Scientist: The target is Immunity protein 35 domain-containing protein, from Burkholderiales.

Target sequence: MTTQHTADEAVQAYLRRLEQAMDNFGSALPVNANRPPHQLAITSIDEHDFGWVYFYDSAEYVKTGDFLHSLAGNAPVIVDRTTCKLYSCGTAHPVEYYVEEFRKGVRRPL

Starting minibinder sequence: TALELVDKLIEEGSLSDDELKELIAQLKKPSPENVEVYKKLYKALGLPDVDGDGSNIQFINIVEAAQYIAQ

Colleague: Every structure and outcome here is computed, not measured.

Scientist: Is the binder variant Leu20Glu + Val35Thr predicted to bind less well than the starting design?

Colleague: No, comparable binding is predicted. Binder Leu20 rests against target Leu68, and binder Val35 against target Ala92. Both polar replacements only graze those partners, suggesting that neither contact is essential. The starting design remains the parent sequence, meaning the best design so far.

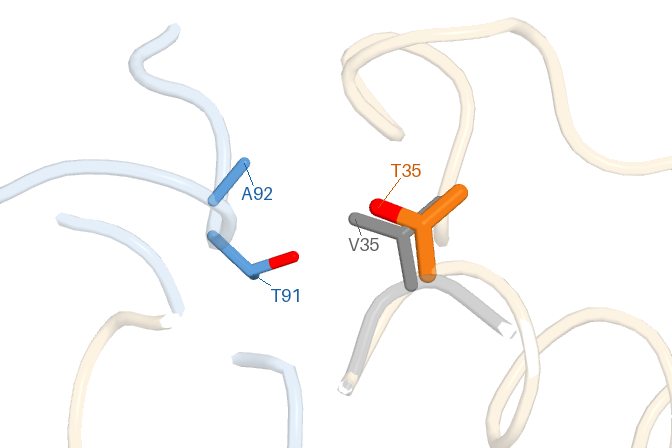
Val35Thr is shown near target Thr91 and Ala92, with the old side chain gray, the new one orange and target residues blue. In every panel, a dashed line is a polar contact in that particular model; the text follows the consensus of the predictions, so the two can differ.

Scientist: Estimate whether Ala25Asn + Pro32Arg improves, impairs or maintains binding.

Colleague: It is predicted to maintain it. Asn25 keeps alanine's contact with target Phe67. Where proline lies against target Ala92, Arg32 makes a backbone hydrogen bond and reaches target His93. However, binder Ser31 loses its own bond to Ala92, so the changes may cancel. Neither is kept.

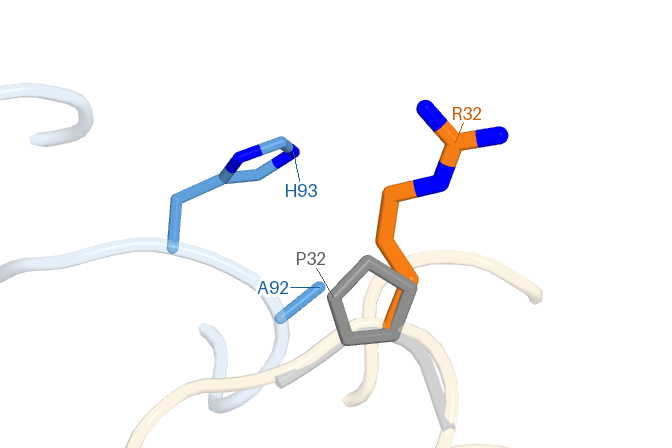
Pro32Arg is shown with target Ala92 and His93.

Scientist: Describe how Lys21His binds compared with the parent sequence.

Colleague: It is modelled to bind about equally, and is set aside. In helix 2, lysine touches target Phe67 and Leu68, while the shorter histidine reaches only Phe67. Binder Leu20 also loses contact with Leu68, at little apparent cost.

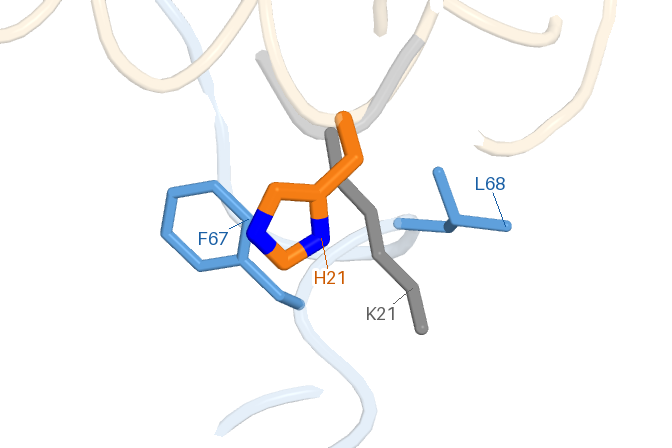
Lys21His is shown with target Phe67 and Leu68.

Scientist: Is predicted binding worse or better with Lys21Arg + Ile60Met?

Colleague: Neither; predicted binding is about unchanged. Arg21 retains lysine's contacts and adds a salt bridge to target Asp66, without evident benefit. Binder loop residue 60 keeps its backbone hydrogen bond to target Ala72, which either amino acid can supply. The parent sequence stays.

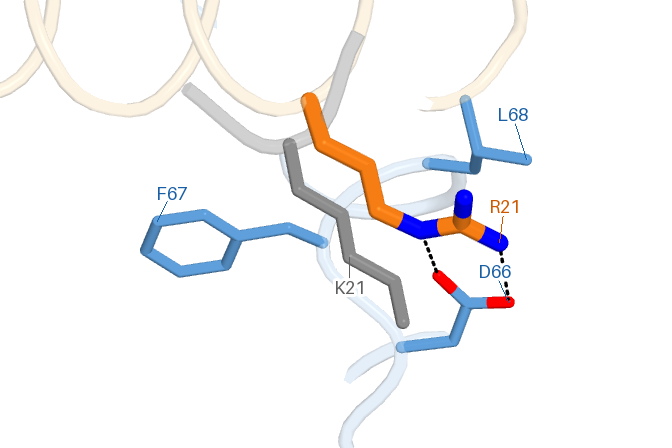
Lys21Arg is shown with target Asp66, Phe67 and Leu68.

Scientist: Would Phe59Met be expected to bind less well?

Colleague: No, similar binding is expected. This loop phenylalanine sits against target Leu18, Met22, Gly73 and Asn74. Flexible methionine also reaches target Leu40, Tyr56 and Leu71, while binder helix 2 gives up some packing against target Leu68. Reaching more of this pocket brings no net gain, so methionine is not retained.

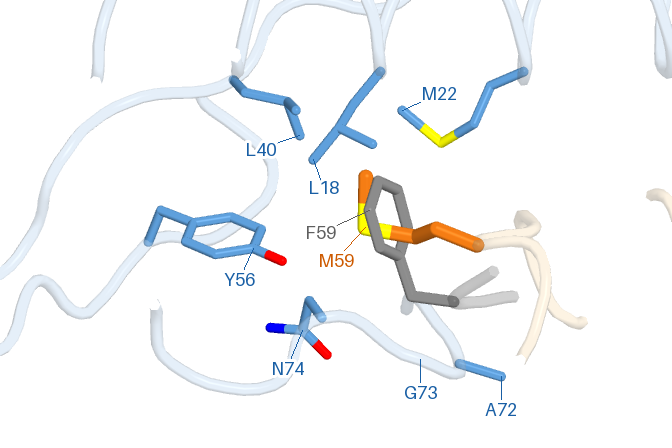
Phe59Met is shown with target Leu18, Met22, Leu40, Tyr56 and Gly73.

Scientist: Estimate the effect of Ala25Ser + Tyr68Arg.

Colleague: The pair is predicted to impair binding and is dropped. Ser25 still touches target Phe67. In helix 4, Arg68 keeps tyrosine's contacts with target Phe25 and Leu29, adding a hydrogen bond to the Phe25 backbone. These contacts do not explain the decline.

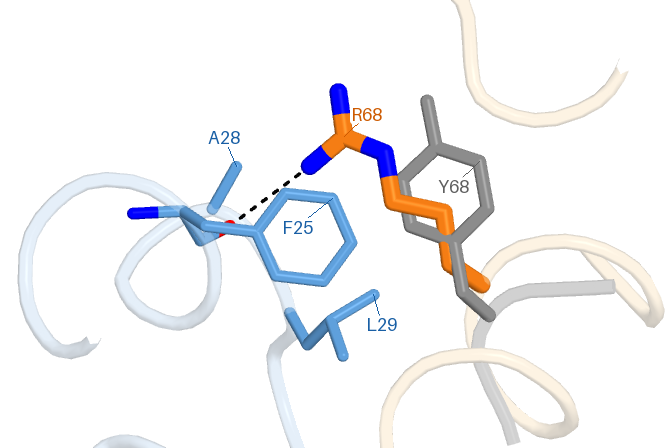
Tyr68Arg is shown with target Phe25, Ala28 and Leu29.

Scientist: How does Leu20Met + Tyr68Glu compare with the parent sequence?

Colleague: Its computed binding is weaker. Met20 scarcely reaches target Leu68. Glu68 keeps target Leu29 but loses target Phe25, which binder Ile60 now touches. Trading aromatic packing for a charge against leucine may be costly, though either substitution could be responsible. Both are discarded.

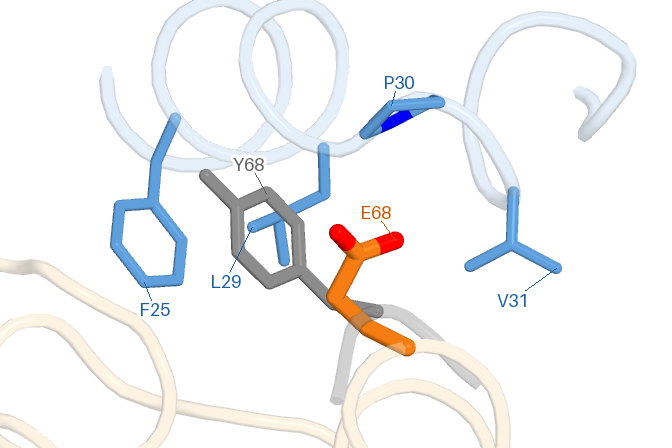
Tyr68Glu is shown with target Phe25, Leu29, Pro30 and Val31.

Scientist: Is modelled binding worse or better with Lys28Leu + Asp53Trp?

Colleague: Far worse, in the prediction, and the variant cannot be placed reliably on the target. In helix 2, Lys28 forms a salt bridge with target Asp57 and hydrogen bonds with target Ser70, Asn74 and the Leu71 backbone. Leucine's side chain can make none of these. Loop residue Asp53 shares a backbone bond with target Thr91, which bulky tryptophan might disrupt. The effects cannot be separated, and neither substitution is kept.

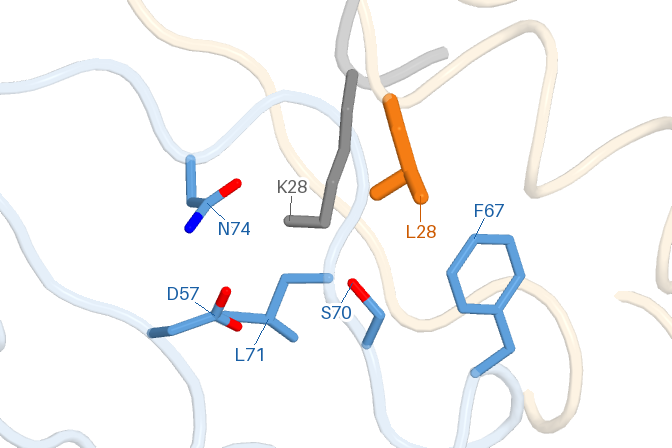
Lys28Leu is shown with target Asp57, Phe67, Ser70, Leu71 and Asn74.

Scientist: Is Leu45Met + Gly54Trp predicted to give weaker binding?

Colleague: No, comparable binding is expected. Met45, in helix 3, lies against target Phe25 as leucine does. Loop residue 54 only brushes target Gly90 and Thr91, even with a large ring. Binder Val35 and Tyr38 lose packing against target Ala92 and Thr91, respectively. The parent sequence stands.

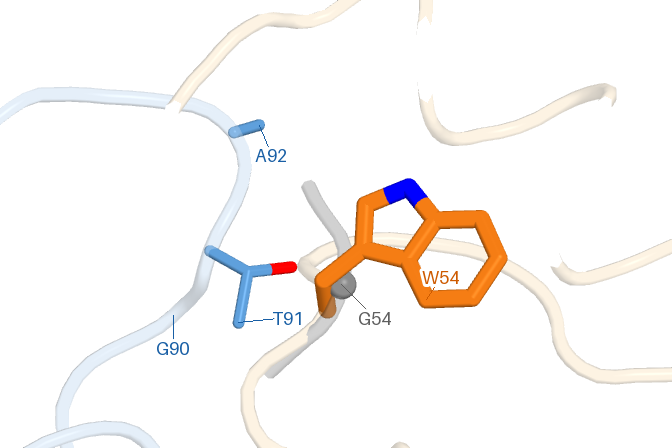
Gly54Trp is shown with target Gly90, Thr91 and Ala92.

Scientist: Estimate whether Phe59Gly improves, impairs or maintains binding.

Colleague: It is predicted to improve binding, and joins the parent sequence. The ring's packing disappears, leaving glancing contacts with target Met22 and Ala72 through Asn74. Binder Lys28 also stops packing against target Ser70. Lost contacts do not explain a gain, but glycine's flexibility may let the loop settle with less strain.

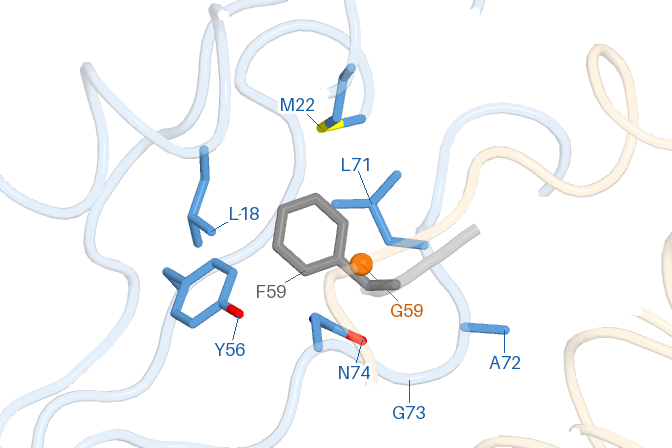
Phe59Gly is shown with target Leu18, Met22, Ala72, Gly73 and Asn74.

Scientist: Describe how Lys21His + Leu47Lys binds relative to that new parent sequence.

Colleague: It is modelled to bind more tightly, so both carry forward. His21 again keeps target Phe67 and loses Leu68, while loop residue Lys47 preserves leucine's contact with target Phe25. Since Lys21His alone is neutral in the starting design, Lys47 or the combination may matter, but the background differs and the contacts offer no clear cause.

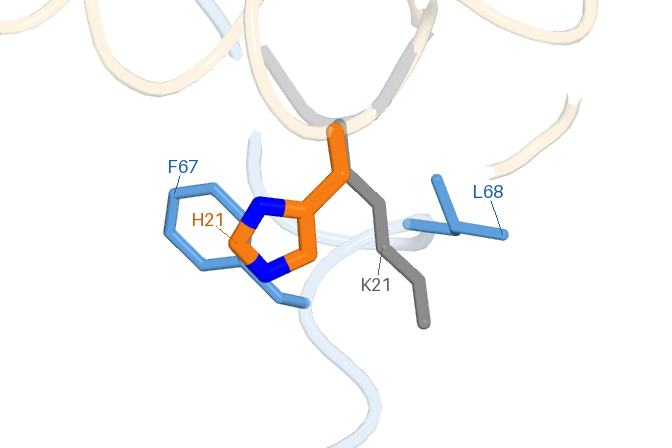
Lys21His is shown beside target Phe67 and Leu68.

Scientist: Is computed binding worse or better with Ile24Val + Pro30Arg?

Colleague: Worse, by prediction, so both are dropped. The smaller Val24, in helix 2, keeps target Phe67 but loses Leu68. Loop residue Pro30 rests against target His93 and Pro94, whereas arginine hydrogen bonds to the backbones of target Cys89, Gly90 and His93. Other hydrogen bonds appear too, but binder Ser31, Pro32 and Tyr38 lose contacts with target Thr91 or Ala92. The new bonds may not repay the lost packing and proline rigidity.

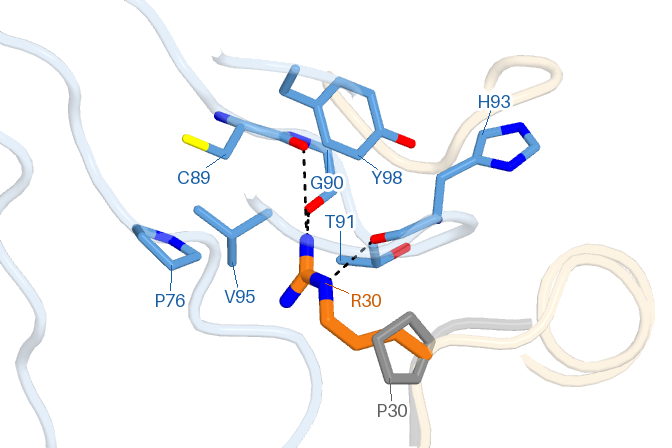
Pro30Arg is shown with target Cys89, Gly90, Thr91, His93 and Val95.

Scientist: Would Ile57Val + Tyr68Asp be expected to bind less well?

Colleague: No, better binding is expected, and both are kept. Loop residue 57 touches target Gly73 either way. Asp68 leaves target Phe25 and Leu29 for a hydrogen bond with target Asn32 and a salt bridge with target Arg35, partners that suit a carboxylate. Binder Gly59 also gains a backbone bond to target Gly73. Any of these may help, but neither substitution is isolated.

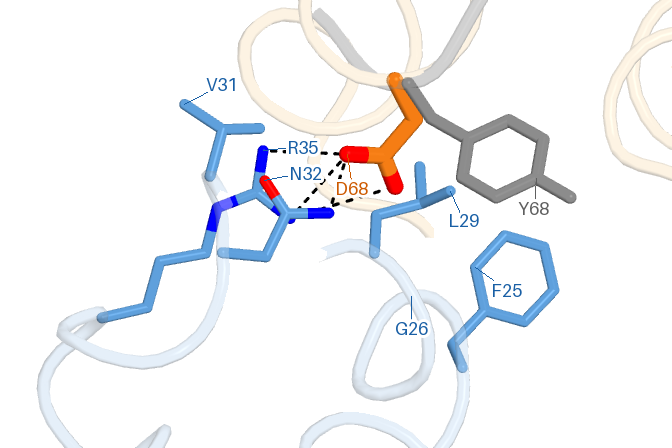
Tyr68Asp is shown with target Phe25, Leu29, Asn32 and Arg35.

Scientist: Estimate what Ile24Met + Gln58Met does to binding.

Colleague: It is predicted to impair it. Met24 exchanges target Leu68 for Ser70 while keeping Phe67. In the loop, Gln58 touches target Leu18 and shares a backbone bond with target Gly73; methionine instead lies against target Ala21, Met22 and Phe25. Binder Gly59 loses its Gly73 bond too, suggesting that the loop is drawn out of position. Neither substitution is retained.

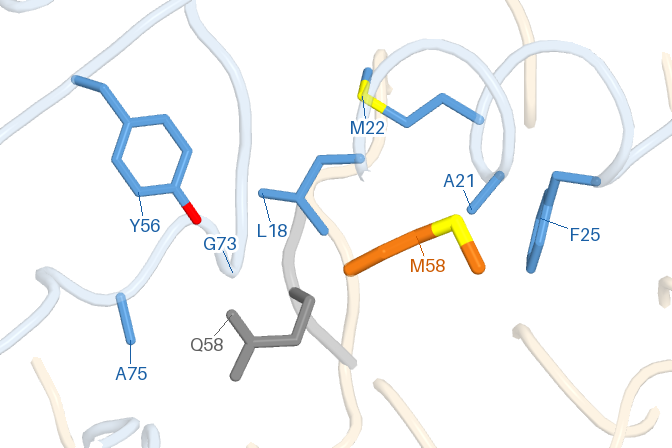
Gln58Met is shown with target Leu18, Ala21, Met22, Phe25 and Gly73.

Scientist: How does Leu20Val bind compared with the parent sequence?

Colleague: Its computed binding is much the same. Binder Leu20 now only skims target Leu68, and valine restores closer contact. That contact again seems to matter little, and leucine stays.

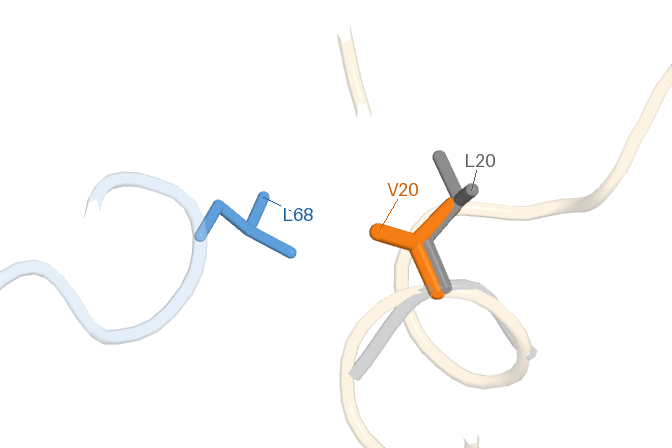
Leu20Val is shown with target Leu68.

Scientist: Is modelled binding worse or better with Tyr38Met + Lys47Gln?

Colleague: Predicted binding is worse. From helix 3, Tyr38 touches target Ala72, Gly73 and Thr91 and hydrogen bonds to the Gly73 backbone. Methionine, lacking the ring and hydroxyl, keeps only Ala72. Gln47 still touches target Phe25 but loses lysine's bond to its backbone, and binder Gly59 loses its Gly73 bond. A thinner hydrogen-bond network plausibly explains the result. Both are discarded.

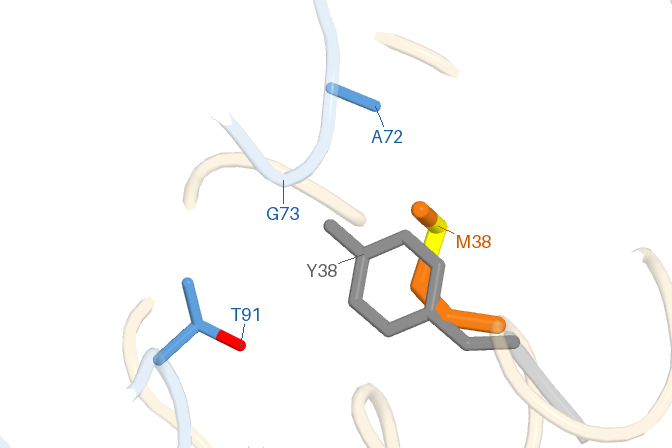
Tyr38Met is shown with target Ala72, Gly73 and Thr91.

Scientist: Is Ser31Ile + Asp68Thr predicted to bind less well?

Colleague: No, it is predicted to bind better, and both carry forward. Loop residue 31 keeps its backbone bond to target Thr91 but loses the one to Ala92. Thr68 gives up aspartate's bonds to target Asn32 and Arg35 and hardly meets the target. Elsewhere, binder Gln58, Ile60 and Glu64 gain contacts with target Tyr56, Ala72 and His38, respectively, so the benefit may be indirect.

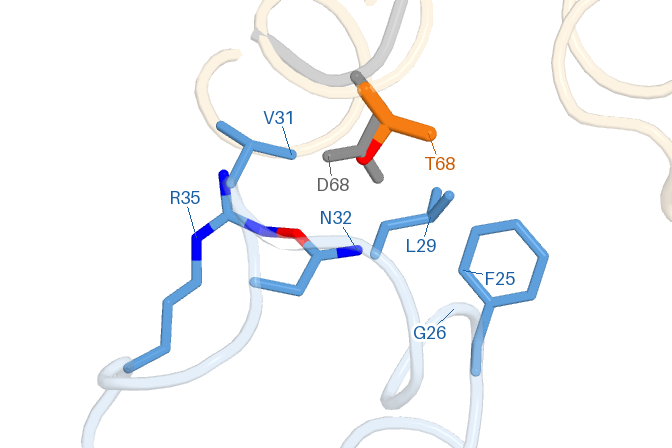
Asp68Thr is shown with target Phe25, Leu29, Val31, Asn32 and Arg35.

Scientist: Estimate whether Gly59Phe + Thr68Tyr improves, impairs or maintains binding.

Colleague: It is predicted to impair binding greatly. Phe59 refills the pocket around target Leu18 and Met22 but loses glycine's backbone bond to target Gly73. Tyr68 returns to target Phe25 and Leu29. Despite some gains nearby, binder Ile31, Pro32 and Val35 lose contacts with target Thr91 or Ala92. Together the rings may shift how the binder sits, and neither is kept.

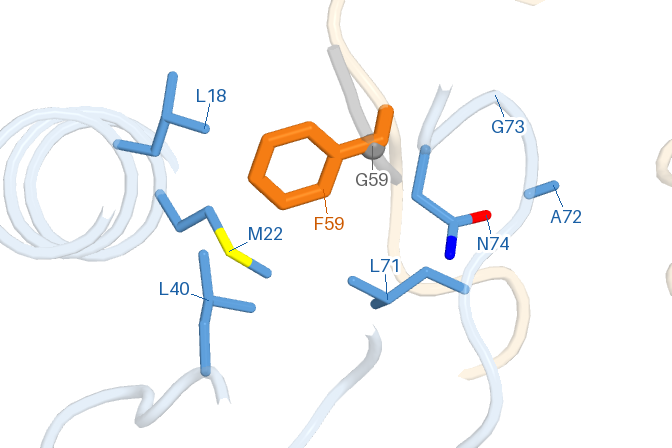
Gly59Phe is shown with target Leu18, Met22, Leu40, Leu71 and Gly73.

Scientist: Which design is best overall?

Colleague: The one carrying Lys21His + Ser31Ile + Leu47Lys + Ile57Val + Phe59Gly + Tyr68Thr. It is predicted to bind far better than the starting design, with a confidently modelled interface.

Final sequence: TALELVDKLIEEGSLSDDELHELIAQLKKPIPENVEVYKKLYKALGKPDVDGDGSNVQGINIVEAAQTIAQ

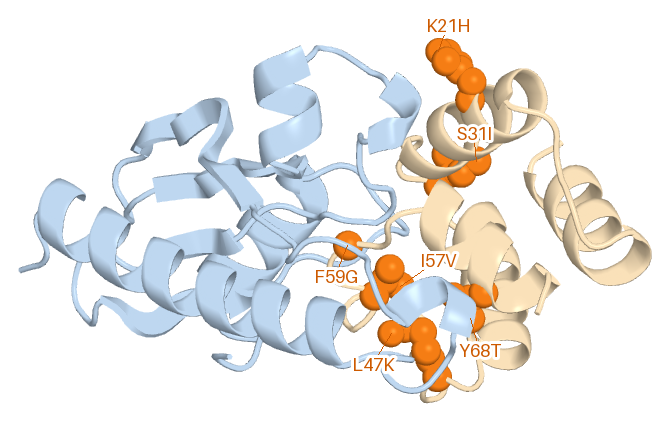
The final complex is shown with the target pale blue, the binder pale orange and side chains that differ from the start as orange spheres.

Scientist: What does this target want from a binder?

Colleague: The predictions favor a binder loop at positions 58 to 60 that bonds, backbone to backbone, with target Ala72 and Gly73. Glycine at 59 is the only substitution that helps when made alone. They also favor keeping the binder's charged Lys28 by target Asp57, aromatic Tyr38 and polar Gln58 by target Gly73, branched Ile24 against target Phe67 and Leu68, and Pro30 and Asp53 along target Thr91 to Pro94, although that evidence comes from paired substitutions.

Binder positions 20 and 21 tolerate several side chains. At binder position 68, variants with short aspartate or threonine fare better than their parent sequences, and those with longer arginine or glutamate fare worse. The predictions argue against restoring aromatic rings at both 59 and 68, and against extra hydrophobic packing that costs hydrogen bonds to the target's backbone.